Student: The target is the PH domain-containing protein DDB_G0287875 from Dictyostelium discoideum, or a domain of it: SKGKSGWLLRKRPGRYDKLYSVSKADKYLRLYENEDTDNDPLYELSLENSIIELKQDLHLQLTLGNSERYIFTHESESEIVSWAQELQATMN

The starting binder is this nanobody: AVQLQASGGGFVQPGGSLRLSCAASGFTFKSYQMGWFRQAPGKEREFVSEIDSAGREIDYADSVKGRFTISRDNSKNTVYLQMNSLRAEDTATYYCARYEFKDDAFDIWGQGTQVTVSS

In silico complex, binder last:
Amino acid sequence: SKGKSGWLLRKRPGRYDKLYSVSKADKYLRLYENEDTDNDPLYELSLENSIIELKQDLHLQLTLGNSERYIFTHESESEIVSWAQELQATMN
Amino acid sequence: AVQLQASGGGFVQPGGSLRLSCAASGFTFKSYQMGWFRQAPGKEREFVSEIDSAGREIDYADSVKGRFTISRDNSKNTVYLQMNSLRAEDTATYYCARYEFKDDAFDIWGQGTQVTVSS
């Protein structure tokens, strides 16, 4: 994988939070409050032993090896599909 | 069986503090976002607070911001609500609940614990 960055919508009860998301070859998905990635991320999610599922309603479920679960979507169908492919490729 | 058991309620004077606990069993607790709700007699149940699976993103009802703190300990399958500066209007049965993404709703509820704030 060559990595990917861009905005994702993170599902919370009754709302979505917009997070700037960065995936790199080190097998981490980092989630930032904004595009200034020189700041510390809000989350550093290890993709090792994770499960990635793109559901039919175009929500991407990420279950980490420690069982924490994160749910993402995007306004663009092609973008969320691309994220699912990127994260799966990073884990392989 | 999937269960949530809330505890820690009691009687307290205005200005006092209580800490509620909610122990979870029968499901993978750390995969779920959790919440606290309350219901006073004759009123509809209202949102109090919620916390994501990692314990990092948190939301509060305006009426409790700055006084209540939600937290979780994933190693103990427990979510907590620290309630400070209690007021008579906080008197209610407090319920913890598990968030189900598929329905965008809380699907499993505890039996609740009573909090009574009275001088």

Where do they meet?

Tutor: Mostly along the target's strands. One stretch carries Arg10, Lys11, Arg12 and Arg15, with a loop at Pro13 and Gly14. The site also takes in Tyr43, His59 and the segment from Asn66 to Ile71. The structures and every change in binding are computed, not measured. Numbering runs sequentially along each chain rather than following an antibody scheme, and each step builds on the baseline, the best design so far.

Student: What are the binder edits Tyr99→Val and Lys102→Glu likely to do to binding?

Tutor: Likely diminish it greatly. In CDR3, Tyr99 rests against the target's Pro13, while Lys102 has no stable partner. The variant cannot be placed reliably on the target, so its contacts are unknown. Valine may be too small to replace the ring, but the charge reversal could also matter.

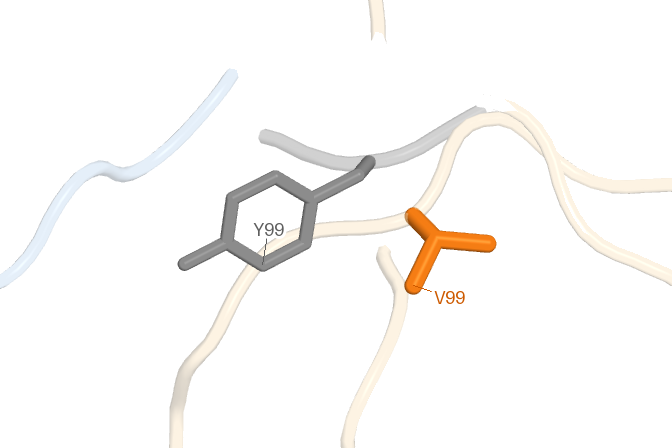
Tyr99→Val is shown with the old binder overlaid on the new pose, the old side chain gray and the new orange, with no target residue (blue in other close-ups) near enough to draw. In every panel, a dashed line is a polar contact in that particular model; the text goes by what most predictions agree on, which may be fewer bonds.

Student: Do Ile51→Tyr and Lys102→Asp weaken the interaction?

Tutor: Yes, they are predicted to weaken it sharply. Ile51 in CDR2 only grazes the target's Arg12, and the variant has no dependable bound structure. A bulky tyrosine might disturb CDR2, or an acid at 102 might be unfavorable; this step cannot separate the two.

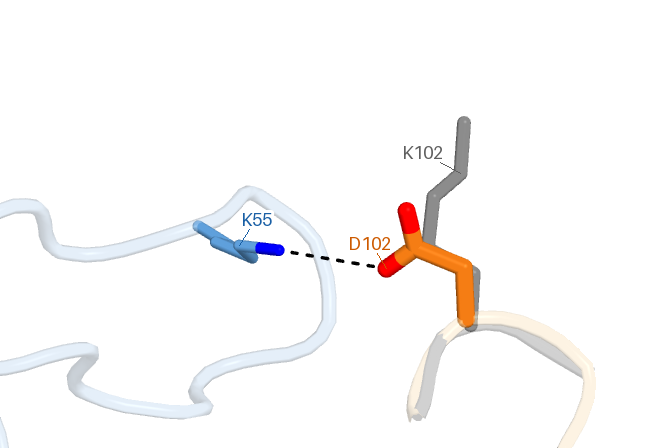
Lys102→Asp is shown with the target's Lys55.

Student: Is Glu50→Leu with Phe101→Glu likely to strengthen binding?

Tutor: No, it probably weakens it. Leucine at 50 in CDR2 still touches the target's Pro13 but cannot keep the salt bridges to Arg12 and Arg15. In CDR3, Glu101 retains the ring's contacts with the target's Lys11 and Ile71, loses His59 and forms a salt bridge to Arg69. The binder's Arg56 and Glu57 also each lose a hydrogen bond. The gains, which include a bridge from binder Asp59 to Arg12, apparently fall short of the losses.

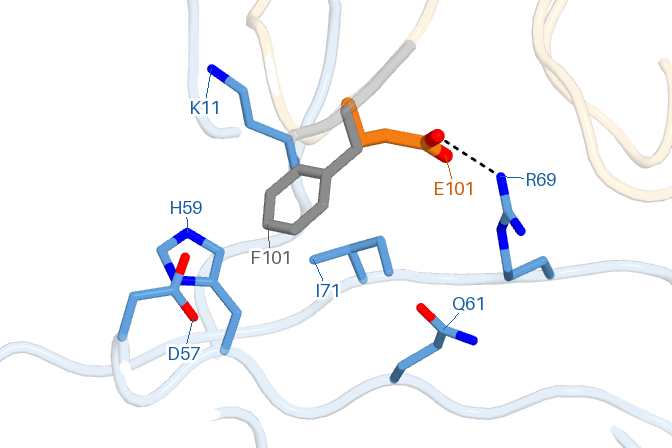
Phe101→Glu is shown with target residues including Lys11, His59, Arg69 and Ile71.

Student: Predict the direction in which Tyr99→His shifts affinity.

Tutor: Downward; affinity likely drops steeply, and no convincing complex emerges. This edit isolates position 99. Aromatic rings stack well on proline, and the smaller, more polar histidine probably covers the target's Pro13 less well than tyrosine does.

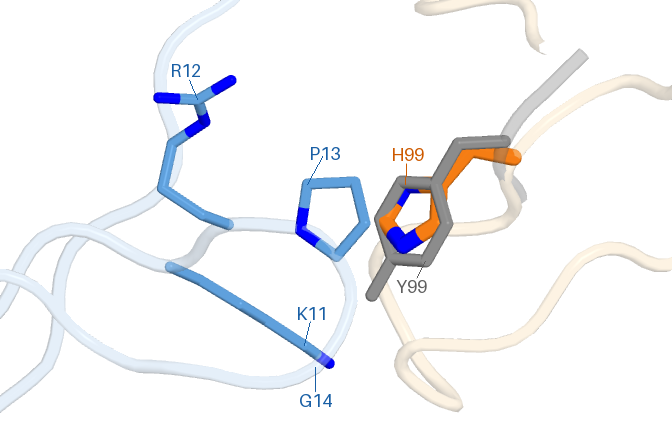
Tyr99→His is shown with the target's Lys11, Arg12, Pro13 and Gly14.

Student: Do Lys30→Ser and Lys102→Arg strengthen the binder's hold?

Tutor: Yes, predicted binding is much stronger, and this becomes the baseline. In CDR1, Ser30 keeps the hydrogen bond to the backbone of the target's Asn66 and the contact with Ser67, though it no longer packs against Asn66. Arg102, like the lysine, has no lasting partner, while the binder's Tyr99 gains contact with the target's Arg12. These small differences do not explain so large a gain, and neither edit can be credited alone.

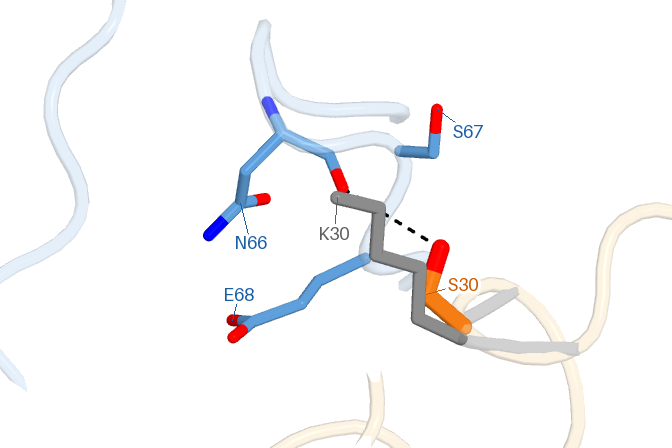
Lys30→Ser is shown with the target's Asn66, Ser67 and Glu68.

Student: Would the Glu57→Tyr variant be preferred over the baseline?

Tutor: No, the baseline is expected to bind far better. Glu57 in CDR2 lies against the target's Tyr43, near Asp17, and its backbone hydrogen-bonds to Arg12. With tyrosine, the binder's placement becomes uncertain. Losing an acid beside the target's arginines, adding bulk, or both could be responsible.

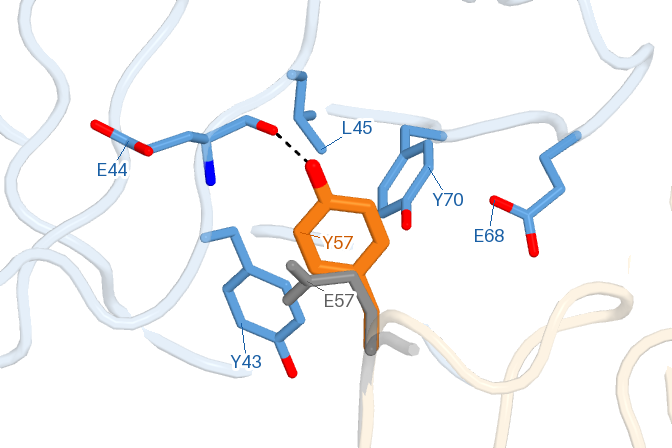
Glu57→Tyr is shown with the old binder overlaid on the new pose, near the target's Tyr43, Glu44, Leu45, Glu68 and Tyr70.

Student: What are Ser30→Lys and Ser53→Arg likely to do to binding?

Tutor: Likely diminish it severely, with no trustworthy structure to inspect. In the baseline, both serines hydrogen-bond to the target's backbone, Ser30 at Asn66 and Ser53, in CDR2, at Arg69. Since the starting design docks with Lys30, crowding by the long Arg53 is a plausible cause, though it is not tested alone.

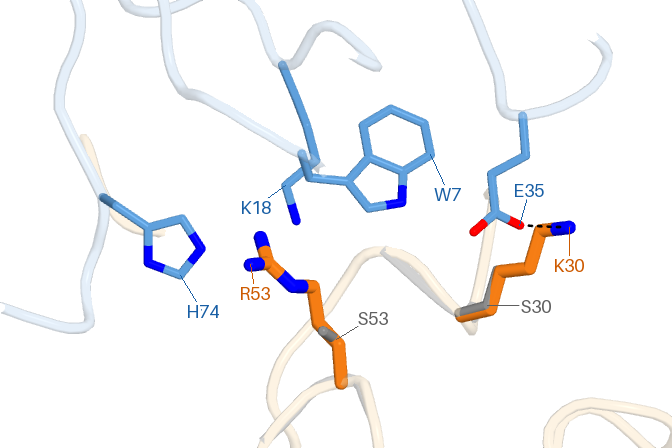
Ser53→Arg and Ser30→Lys are shown with the old binder overlaid on the new pose, near the target's Trp7, Lys18, Glu35 and His74.

Student: Does Glu57→Lys weaken the interaction?

Tutor: Yes, the modelled interaction is far weaker, and the binder finds no clear position. Lysine might seem a good partner for the target's Asp17, but Arg10, Arg12 and Arg15 make this region positive overall, so repulsion probably dominates.

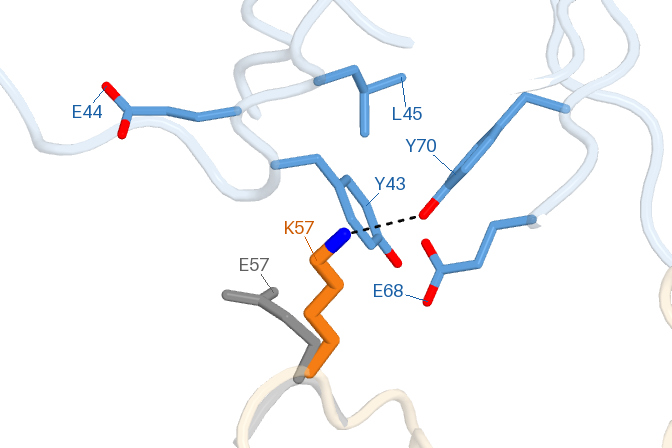
Glu57→Lys is shown with the old binder overlaid on the new pose, near the target's Tyr43, Glu44, Leu45, Glu68 and Tyr70.

Student: Is Tyr32→Asp likely to strengthen binding?

Tutor: No, it probably weakens it a great deal. Tyr32 in CDR1 only brushes the target's Arg69, whereas aspartate forms a salt bridge with it. But the loop's other contacts change: Phe29 now leans on the target's Thr63, Ser67 and Arg69, while the binder's Ser30 and Ser31 lose their hydrogen bonds to the target's backbone. Tyrosine may hold CDR1 in a shape worth more than the added bridge.

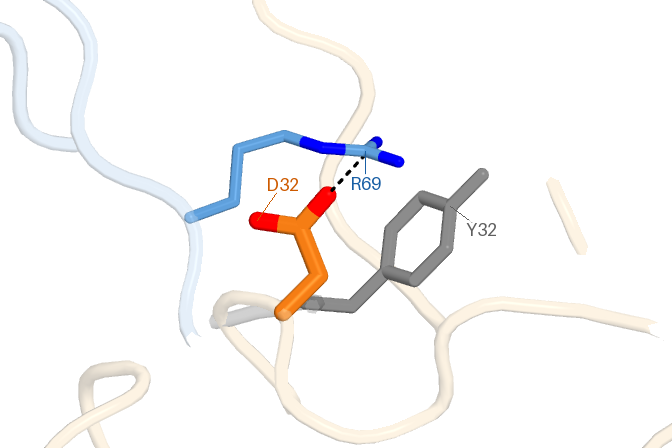
Tyr32→Asp is shown with the target's Arg69.

Student: Predict which way Glu57→Asp shifts affinity.

Tutor: Upward; affinity likely rises, and the edit joins the baseline. Asp57 gives up contact with the target's Tyr43 but keeps the backbone hydrogen bond, packs against Arg12 and forms salt bridges to both Arg10 and Arg12, although Asp17 remains close. The binder's Phe101 also gains contact with the target's Gln61. One methylene fewer seems to put the same charge in a better place.

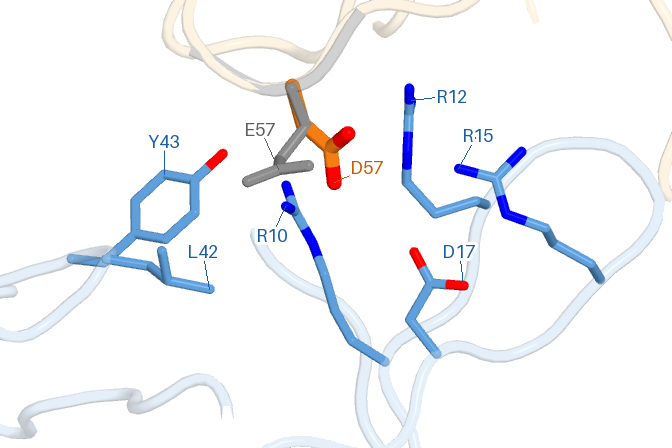
Glu57→Asp is shown with target residues including Arg10, Arg12, Asp17 and Tyr43.

Student: Does Asp52→Arg strengthen how the binder holds on?

Tutor: No, computed binding gets much weaker, and the bound arrangement is unresolved. Asp52 in CDR2 forms a salt bridge with the target's Arg10 and a hydrogen bond with Tyr43. Arginine would put a large positive group beside Arg10, probably turning attraction into repulsion.

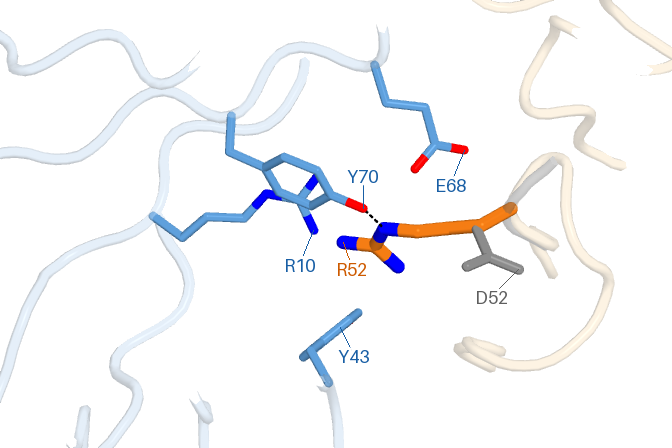
Asp52→Arg is shown with the old binder overlaid on the new pose, near the target's Arg10, Tyr43, Glu68 and Tyr70.

Student: Would a variant with Asp59→Ile, Phe101→Asn and Asp104→Ile be preferred over the baseline?

Tutor: No, the baseline is predicted to bind far better. There, Asp59 in CDR2 pairs with the target's Arg15, and Phe101 lies against Gln61 and Ile71. Asp104 in CDR3 pairs with the target's Lys11 and hydrogen-bonds to the backbone of Gly14. Two acids and a ring go at once, leaving no reliable complex, so the cost of each is unknown.

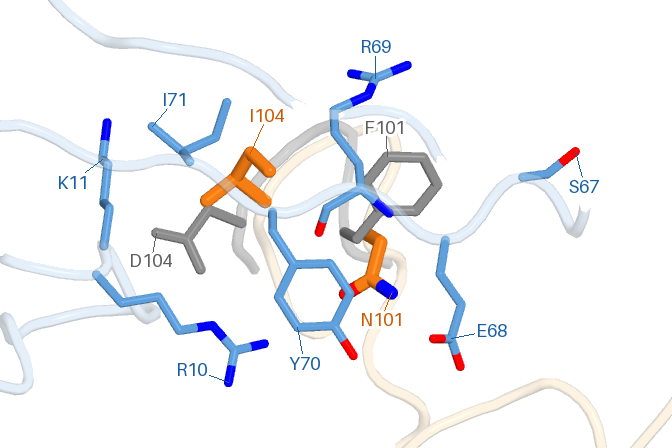
Asp104→Ile and Phe101→Asn are shown with the old binder overlaid on the new pose, near target residues including Arg10, Lys11, Arg69 and Ile71.

Student: What are Glu50→Asp, Ala54→Ser and Phe101→Trp likely to do to binding?

Tutor: Likely enhance it, and all three enter the baseline. Trp101 stays on the target's Ile71, reaches Lys55 and His59, and hydrogen-bonds to Gln61. Asp50 keeps the bridge to the target's Arg12 and the contact with Pro13 but loses Arg15. Ser54 in CDR2, like alanine, hardly meets the target, and the binder's Ser30 loses its hydrogen bond. Tryptophan's broader ring and its NH could explain the gain, but no variant isolates it.

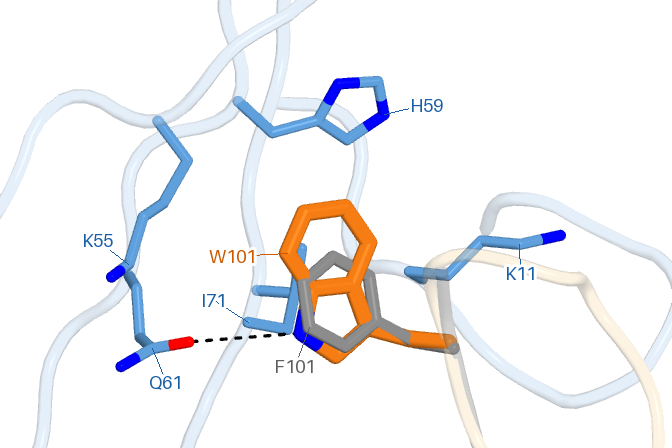
Phe101→Trp is shown with the target's Lys11, Lys55, His59, Gln61 and Ile71.

Student: Does Asp52→Trp weaken the interaction?

Tutor: Yes, it is expected to weaken it greatly. Tryptophan settles against the target's Arg12 and Pro13, but the salt bridge to Arg10 and the hydrogen bond to Tyr43 disappear. The binder's Gln33 also loses its bond to the backbone of the target's Lys11, and a few gains elsewhere seem not to compensate. Together with the arginine variant, this suggests that 52 needs a small acid.

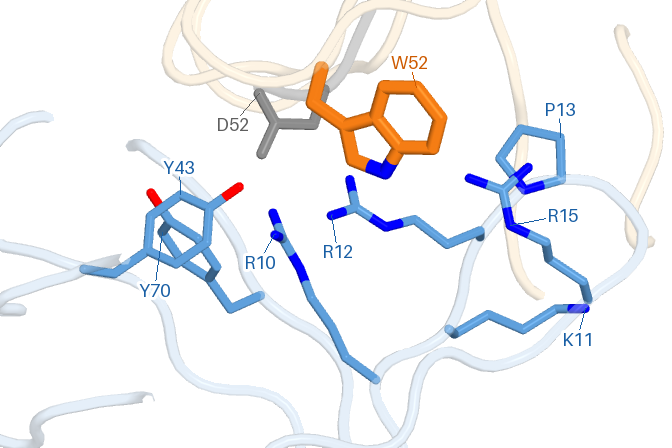
Asp52→Trp is shown with target residues including Arg10, Arg12, Pro13 and Tyr43.

Student: Which design comes out best overall?

Tutor: The one carrying Lys30→Ser, Glu50→Asp, Ala54→Ser, Glu57→Asp, Phe101→Trp and Lys102→Arg. Its interface is modelled with confidence, and it is predicted to bind far better than the start. Its sequence is: AVQLQASGGGFVQPGGSLRLSCAASGFTFSSYQMGWFRQAPGKEREFVSDIDSSGRDIDYADSVKGRFTISRDNSKNTVYLQMNSLRAEDTATYYCARYEWRDDAFDIWGQGTQVTVSS

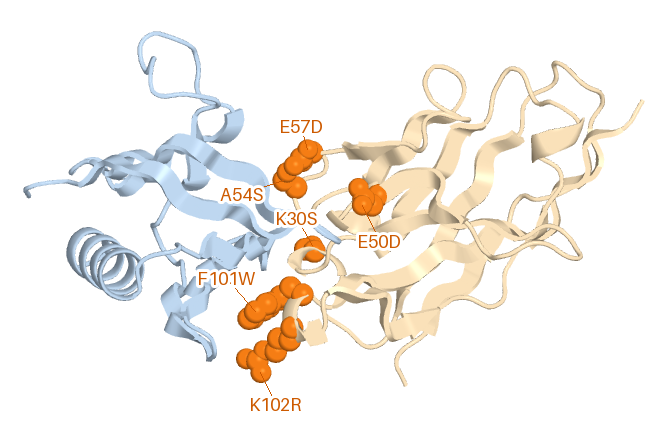
The whole final complex is shown with the target pale blue, the binder pale orange and the side chains that differ from the start as orange spheres.

Student: What does this target want from a binder?

Tutor: The predictions favor acids facing its Arg10, Lys11, Arg12 and Arg15. The clearest cases are aspartates at binder positions 52 and 57; support for acids at 50, 59 and 104 comes from contacts and combined edits. They also favor tyrosine at 99 against the target's Pro13, and tyrosine at 32, perhaps to support CDR1. Less certainly, they favor a large aromatic at 101 over the target's Ile71, serines at 30 and 53, and arginine at 102.

They argue against bulky or positive side chains at 52 and 57, against shrinking the ring at 99, and against gaining a salt bridge at the expense of hydrogen bonds to the target's backbone.